User: The target is mitomycin resistance protein McrB from Streptomyces lavendulae.

Target sequence: MTSSDGSDLTTLVNVGRSVARYFERIGITEIAQLRDRDPVELYERMSAAFGQRLDPCLLDTVMSAVDQAEGLPARPWWHYTPERKRLLAGEGHDRAGGTAGEGTA

Starting antibody Fv: VH: QVQLVQSGAEVKKPGSSVKVSCKASGYIFDGLSMEWVRQAPGQGLEWMGIIYPFLDHTDYNQRFKGRVTITADESTSTAYMELSSLRSEDTAVYYCARGNPYSSGALDLWGQGTLVTVSS VL: DIVMTQTPLSLSVTPGQPASISCRSSQSLLDSNGINYLHWYLQKPGQSPQLLIYEASNRASGVPDRFSGSGSGTDFTLKISRVEAEDVGVYYCMQSLERPITFGQGTKLEIK

Backbone model:
Amino acid sequence: MTSSDGSDLTTLVNVGRSVARYFERIGITEIAQLRDRDPVELYERMSAAFGQRLDPCLLDTVMSAVDQAEGLPARPWWHYTPERKRLLAGEGHDRAGGTAGEGTA
Amino acid sequence: QVQLVQSGAEVKKPGSSVKVSCKASGYIFDGLSMEWVRQAPGQGLEWMGIIYPFLDHTDYNQRFKGRVTITADESTSTAYMELSSLRSEDTAVYYCARGNPYSSGALDLWGQGTLVTVSS
Amino acid sequence: DIVMTQTPLSLSVTPGQPASISCRSSQSLLDSNGINYLHWYLQKPGQSPQLLIYEASNRASGVPDRFSGSGSGTDFTLKISRVEAEDVGVYYCMQSLERPITFGQGTKLEIK
């Protein structure tokens, strides 16, 4: 039986079995644990835990999950793509940053 | 070692369907995208679509609209491409390939290809 | 759809001599961050394509430095400074900026 409907985390929009497993790998098993968390930090911990830099669209889903845990409206993951690209490019401060641009297409 | 291994060659009749598998090993399968590309005999490469397993999200080349279904099984690290309503012009080698978002979507790992022959 | 046009479609080269392949796109592949979404592949006889160059000018891992890519926007070039017998096959450019992802028609490289 491979249903995702019984998991607390998988009740969040954009969080399926894979994303829930990535949260669990970094010690997050309940929605309440997402409150006040930095989505970029969580995504980086997931990548580190697996020893592989994961697709940056995963950060869109983490941003969505954190928002939902804070009580904000559920939105499709692609709503977060422009902000995610800015976050990974460091666009929130100055233009001197590690990765150029907004990330991947 | 990092590799993509595809299912074997198939011979199909017009109007039927084919489902090609692509098993990944040596990397975290459901954390990256998987794409499908085909090549008719003596011809160039044609992109068919993409799946992001961790999003359960797909996007298809409109040329195949309604005939292509791409799926993934995270528990077996396997992607599938199913092409329905086969025609003789669907005779081709079908490739799975991994997209690398940190190389702007370059296809940095390819399966060995699966020949699908459609004949009556 | 972005149309990718390669020239020449066929190239016959004496071993040790240079080769040059052009790829043109129907629209710019340069994004707002200065990245060209243009990649080159080699398909050796009987094999799957393999990545040679990504983002117009970066060699993929394990690719000899006799391969180089250049260009930006709509005009791109793949160069082989000194062709070897193992370089035979069909070369493809590919754009990944917009879906559907599209390839050039291919350039067949042969040894004279």
């Amino acid at each position: 039986m491979t249903s995702s409907d019984g998991s607390d985390l998988t009740t969040l929009v954009n969080v399926g079995r894979s994303v829930a497993r990535y949260f669990e790998r970094i010690g997050i098993t309940e929605i309440a644990q997402l409150r006040d968390r930095d989505p970029v930090e969580l995504y980086e911990r997931m990548s580190a835990a697996f020893g592989q830099r994961l697709d940056p669209c995963l950060l869109d889903t983490v941003m969505s999950a954190v928002d939902q845990a804070e009580g904000l409206p559920a939105r499709p993951w692609w709503h977060y793509t422009p902000e995610r690209k800015r976050l990974l490019a460091g666009e929130g401060h100055d233009r001197a940053g590690g990765t150029a641009g907004e990330g991947t297409a | 070692q990092v590799q993509l291994v595809q299912s074997g060659a198939e011979v199909k009749k017009p109007g039927s369907s084919v489902k090609v598998s692509c098993k990944a090993s040596g990397y975290i399968f459901d954390g990256l995208s998987m794409e499908w590309v085909r090549q008719a005999p003596g011809q160039g490469l044609e992109w068919m679509g993409i799946i992001y397993p961790f999003l359960d999200h797909t996007d298809y080349n409109q040329r195949f609209k309604g005939r292509v279904t791409i799926t993934a099984d995270e528990s077996t690290s396997t992607a599938y491409m199913e092409l329905s309503s086969l025609r003789s012009e669907d005779t081709a080698v079908y490739y799975c390939a991994r997209g690398n978002p940190y190389s702007s979507g370059a296809l940095d790992l390819w399966g060995q290809g699966t020949l699908v022959t459609v004949s009556s | 759809d972005i149309v990718m046009t390669q020239t020449p479609l066929s190239l016959s080269v004496t071993p040790g001599q240079p080769a040059s392949i052009s790829c043109r796109s129907s629209q710019s592949l340069l994004d707002s961050n200065g990245i060209n979404y243009l990649h080159w592949y080699l398909q050796k006889p009987g094999q799957s394509p393999q990545l040679l160059i990504y983002e117009a000018s970066n060699r993929a891992s394990g690719v000899p430095d006799r391969f180089s890519g250049s260009g930006s926007g709509t005009d791109f070039t793949l160069k082989i400074s000194r062709v070897e017998a193992e370089d035979v096959g069909v070369y493809y450019c590919m754009q990944s900026l917009e879906r559907p992802i599209t390839f050039g028609q291919g350039t067949k490289l042969e040894i004279k």

All structures and outcomes here are computed predictions rather than measurements.

The first trial is heavy L32H+S104D, numbering each chain sequentially. Is it better, worse or a tie?

Reply: Far better in the prediction, so it becomes the current lead. In CDR-H1, heavy L32 rests against target D55, whereas histidine hydrogen-bonds to target Q52 and touches L54. In CDR-H3, heavy S104 has no steady partner, whereas aspartate forms a salt bridge with target R84 and lies against K85.

The pose also shifts, and heavy S33 gains hydrogen bonds to target D55. Both new side chains plausibly suit their polar neighbours, but this trial cannot divide the credit.

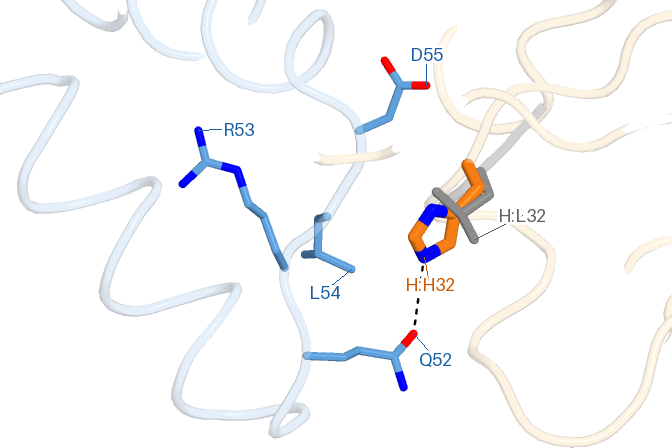
Heavy L32H beside target Q52, R53, L54 and D55, with the old side chain gray, the new one orange and target residues blue. The close-ups each come from a single predicted structure, whose polar contacts are dashed; a bond that most other predictions lack is treated as absent in the text.

User: After light I35N+Y37Q, does binding go down?

Reply: Yes, predicted binding falls sharply, and the current lead stays. In CDR-L1, light Y37 leans on target K85, a contact glutamine loses. Light I35 has no steady partner, and asparagine only grazes target A89. Losing an aromatic surface beside the lysine may hurt, even though heavy D104 gains a salt bridge to it, but neither swap is tested alone.

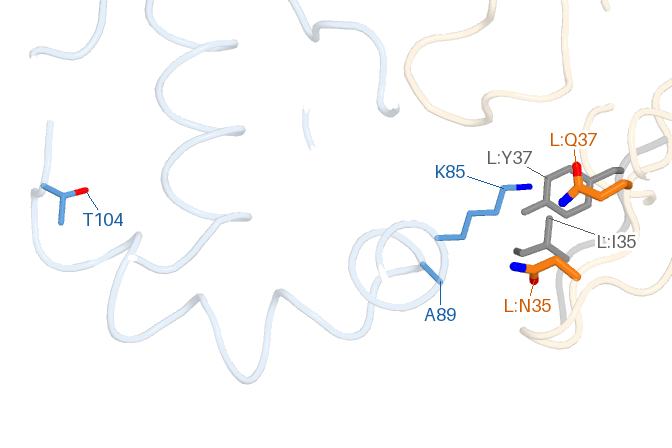
Light I35N+Y37Q with target K85, A89 and T104.

User: Quick check on heavy L55I: gain, loss or wash?

Reply: A slight predicted gain, and it is carried forward. Both leucine and isoleucine at this CDR-H2 position sit against target T61 and W77, while nearby heavy H57 adds a contact with target W78. Branching closer to the backbone may settle the loop a little better against the tryptophans.

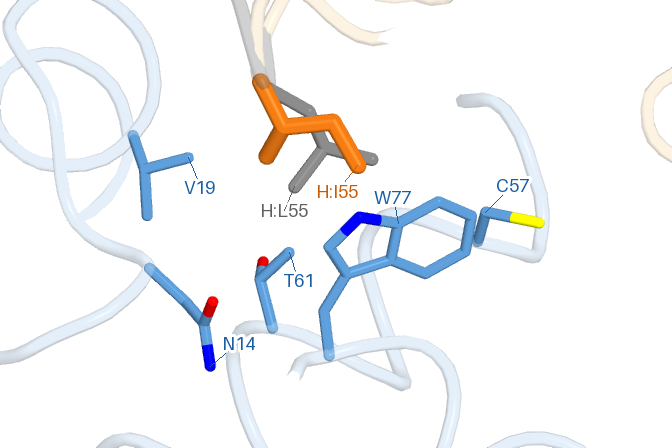
Heavy L55I among target N14, V19, C57, T61 and W77.

User: Is heavy Y102W expected to increase affinity?

Reply: No, little change is expected, so tyrosine stays. Heavy Y102 in CDR-H3 lies against target R53. Tryptophan keeps that contact and also reaches target G92 and R95. Either ring can probably serve the arginine, and the extra reach brings no evident benefit.

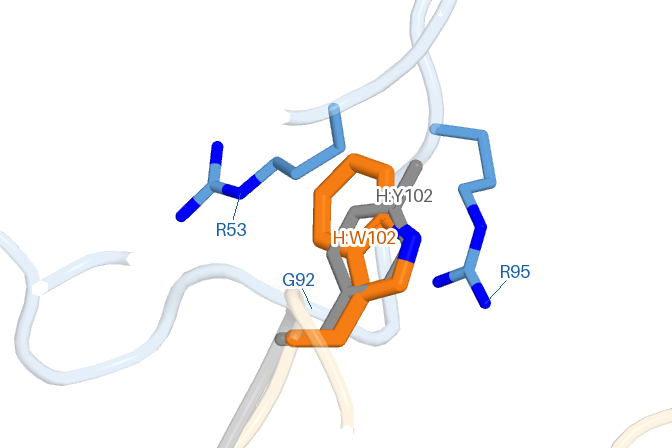
Heavy Y102W with target R53, G92 and R95.

User: How would you tag heavy S33T+I55L: better, worse or tie?

Reply: A predicted tie, leaving the current lead unchanged. Heavy S33 hydrogen-bonds to target D55 through both backbone and side chain, while threonine only brushes it. Leucine at heavy 55 still meets target T61 and W77, though heavy H57 loses target W78. New contacts appear along the target's C-terminal tail, but it is unclear whether they offset these losses.

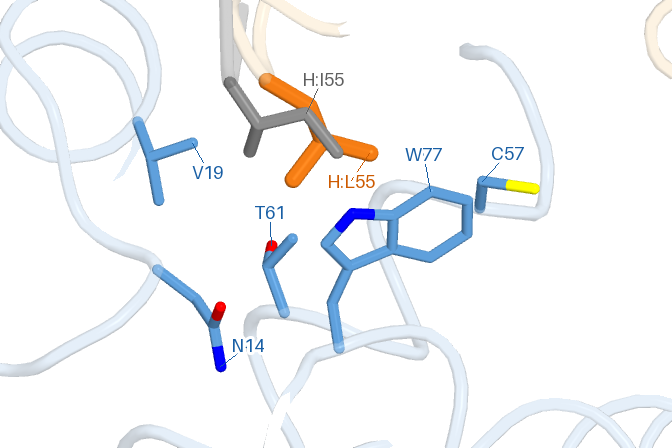
Heavy I55L among target N14, V19, C57, T61 and W77.

User: Does binding drop with light Y37W?

Reply: No, it is predicted to stay level, and the swap is not kept. Tryptophan rests on target K85 as tyrosine does. This fits the idea that either aromatic face can support the hydrocarbon part of the lysine.

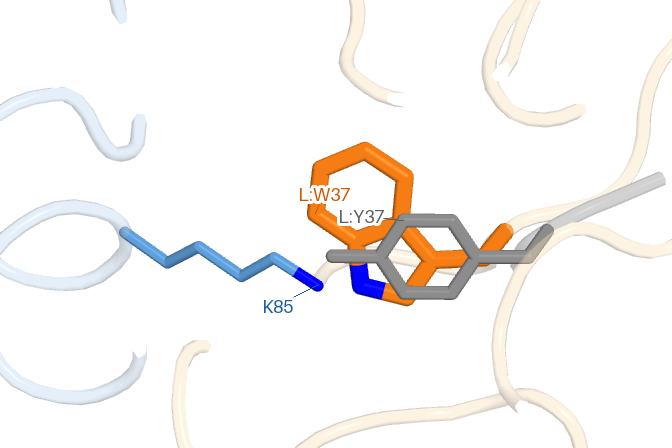
Light Y37W beside target K85.

User: Heavy D104G: gain, loss or wash?

Reply: A large predicted loss, so aspartate stays. Glycine removes the side chain that pairs with target R84 and touches K85, and it may also loosen CDR-H3. No reliable binding pose emerges, so this reasoning rests on the old contacts.

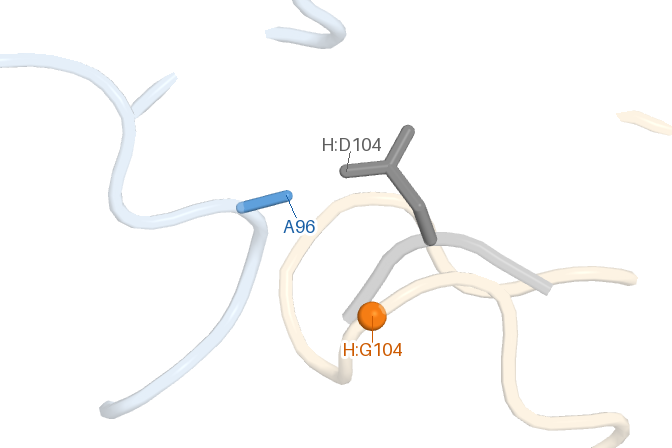
Heavy D104G near target A96, with the old binder laid onto the new pose.

User: Should heavy H32Y+D104A raise affinity?

Reply: No, a large decrease is expected, and neither swap is kept. The pair replaces the histidine that hydrogen-bonds to target Q52 with a larger ring and removes the charge facing target R84. The complex cannot be modelled confidently. The lost aspartate could be enough to explain this, so the tyrosine's own effect is unknown.

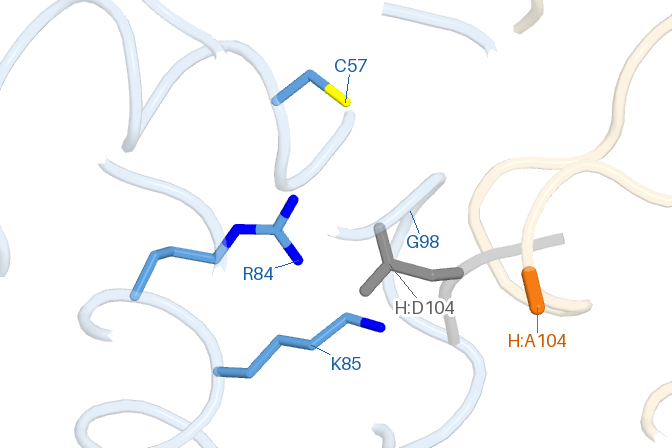
Heavy D104A with target C57, R84, K85 and G98.

User: Is heavy I28T+N100S better, worse or a tie?

Reply: A computed tie, so the current lead stands. Heavy I28 in CDR-H1 touches target F50 and Q52, and its backbone hydrogen-bonds to the latter. Threonine here keeps only target F50. At heavy 100 in CDR-H3, asparagine and serine both just skim target P56. New contacts with target R95, including a salt bridge from light E55, yield no net gain.

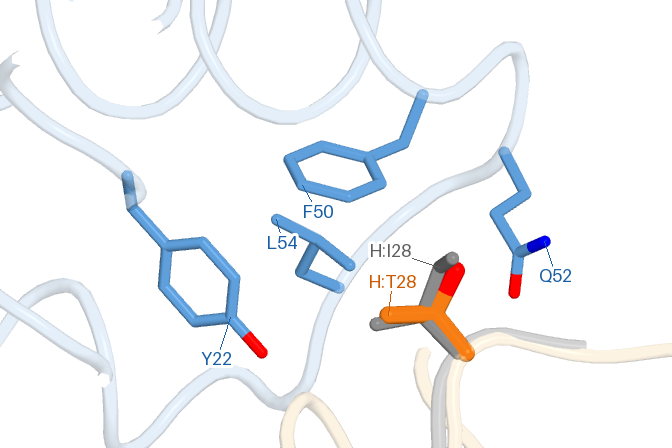
Heavy I28T with target Y22, F50, Q52 and L54.

User: With heavy I28T alone, does binding go down?

Reply: No, modelled binding stays level, and isoleucine is retained. This time threonine keeps both the contact with target F50 and the backbone bond to Q52, and it trades packing against that glutamine for a side-chain hydrogen bond. Its methyl-bearing branch seems an adequate stand-in for isoleucine.

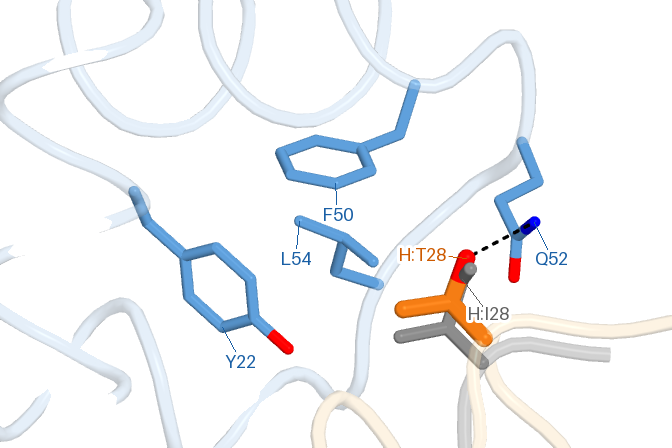
Heavy I28T beside target Y22, F50, Q52 and L54.

User: Quick check on heavy D104T: gain, loss or wash?

Reply: A large computed loss, and the swap is dropped. Threonine is polar but uncharged, so it cannot reproduce the salt bridge to target R84. With no trustworthy pose, its contacts are unknown, but the result suggests that polarity alone is not enough beside target R84 and K85.

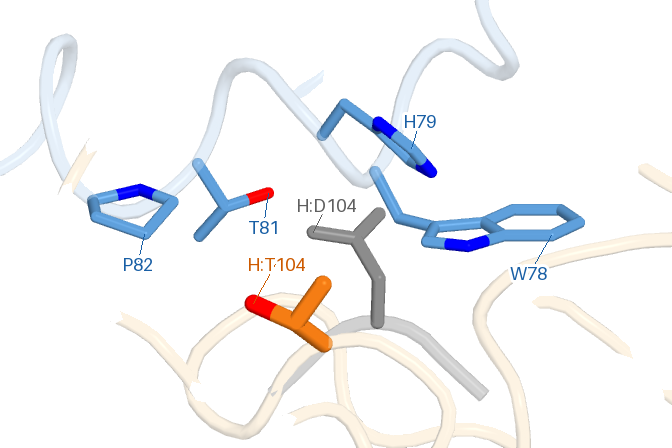
Heavy D104T with target W78, H79, T81 and P82, the old binder overlaid on the new pose.

User: Is heavy I28S expected to increase affinity?

Reply: No, a decrease is expected, so isoleucine stays. Serine still touches target F50 and gains a hydrogen bond to Y22, but it loses target Q52, and heavy D30 loses its backbone bond to target Y22. One threonine variant also loses target Q52 and still ties, so the likelier cause is serine's lack of a branch with nonpolar bulk.

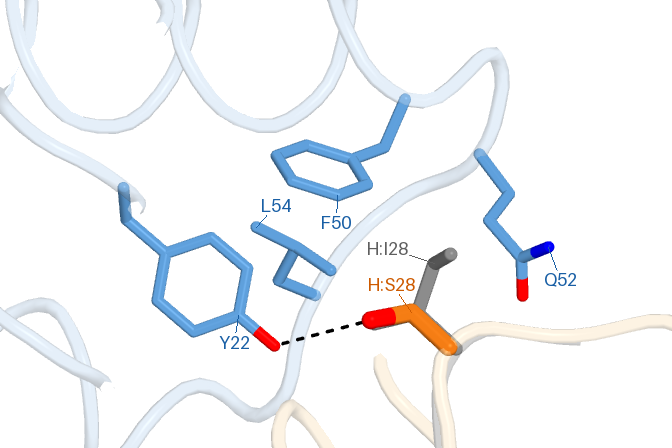
Heavy I28S with target Y22, F50, Q52 and L54.

User: Which tag fits heavy S33Y: better, worse or tie?

Reply: Far worse in the prediction, and the current lead holds. The small serine hydrogen-bonds to target D55, while the tyrosine variant has no dependable pose. Since threonine is tolerated in a paired swap without those bonds, crowding by the large ring is a more plausible cause than lost bonding alone.

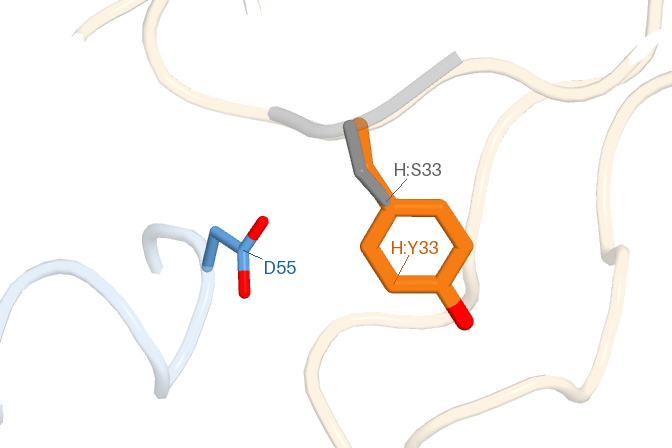
Heavy S33Y beside target D55.

User: Does binding fall after heavy D104W + light N33I?

Reply: Yes, it is predicted to fall steeply, and both swaps are discarded. Tryptophan puts a bulky neutral ring where aspartate pairs with target R84. Isoleucine replaces a polar CDR-L1 residue that touches target R86 and A89. The new pose is too uncertain to read. Other replacements of heavy D104 also fare badly, so light N33I cannot be judged separately.

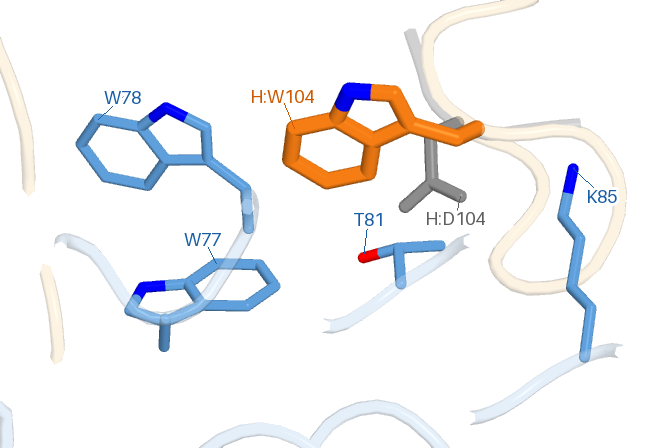
Heavy D104W with target W77, W78, T81 and K85, the old binder superimposed on the new pose.

User: Light I101P: gain, loss or wash?

Reply: A slight predicted gain, and it joins the current lead. Neither residue at this CDR-L3 position makes steady contact with the target. Elsewhere, light N33 gains a hydrogen bond to the backbone of target K85. Proline may stiffen its loop and nudge the neighbouring one, but direct contacts do not explain the result.

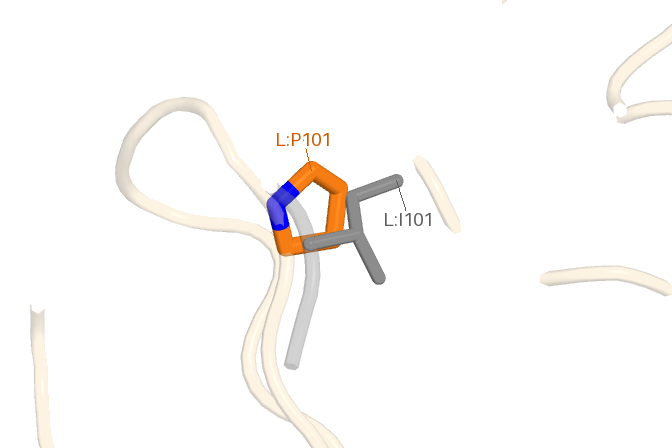
Light I101P, with no target residue close enough to draw.

User: Which design is best overall, and what does this target want?

Reply: The best carries heavy L32H+L55I+S104D and light I101P. It is predicted to be far better than the start, with a confidently modelled interface.

Final sequence: VH: QVQLVQSGAEVKKPGSSVKVSCKASGYIFDGHSMEWVRQAPGQGLEWMGIIYPFIDHTDYNQRFKGRVTITADESTSTAYMELSSLRSEDTAVYYCARGNPYSDGALDLWGQGTLVTVSS VL: DIVMTQTPLSLSVTPGQPASISCRSSQSLLDSNGINYLHWYLQKPGQSPQLLIYEASNRASGVPDRFSGSGSGTDFTLKISRVEAEDVGVYYCMQSLERPPTFGQGTKLEIK

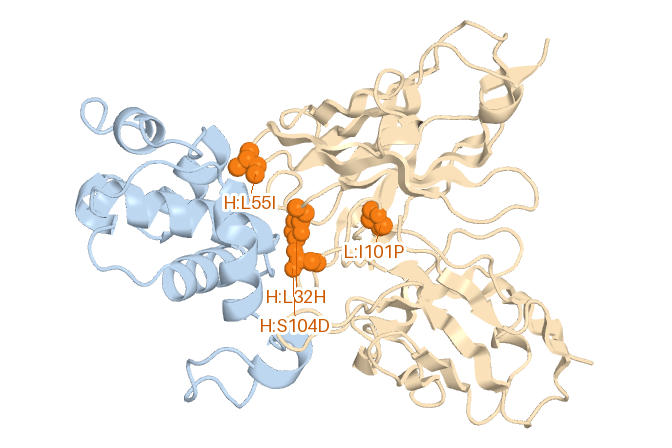
The whole final complex, with the target pale blue, the binder pale orange and side chains that differ from the start as orange spheres.

The predictions most clearly favor aspartate at heavy 104, facing target R84 and K85. In CDR-H1, they favor isoleucine or threonine at heavy 28 against target F50, and a small residue at heavy 33 beside target D55. Histidine at heavy 32 bonds to target Q52, though its contribution is never isolated.

An aliphatic residue at heavy 55, with a slight preference for isoleucine, suits target T61 and W77. Tyrosine or tryptophan serves at heavy 102 against target R53 and at light 37 against target K85, and proline at light 101 helps slightly. Heavy D30, paired with target R21, and the rings of heavy Y52 and F54 around target C57 also carry the modelled interface, but remain untested.

The predictions argue against neutral residues at heavy 104, a large ring at heavy 33, serine at heavy 28 and the light I35N+Y37Q pair. They show no clear reward for extra contacts with the target's C-terminal tail.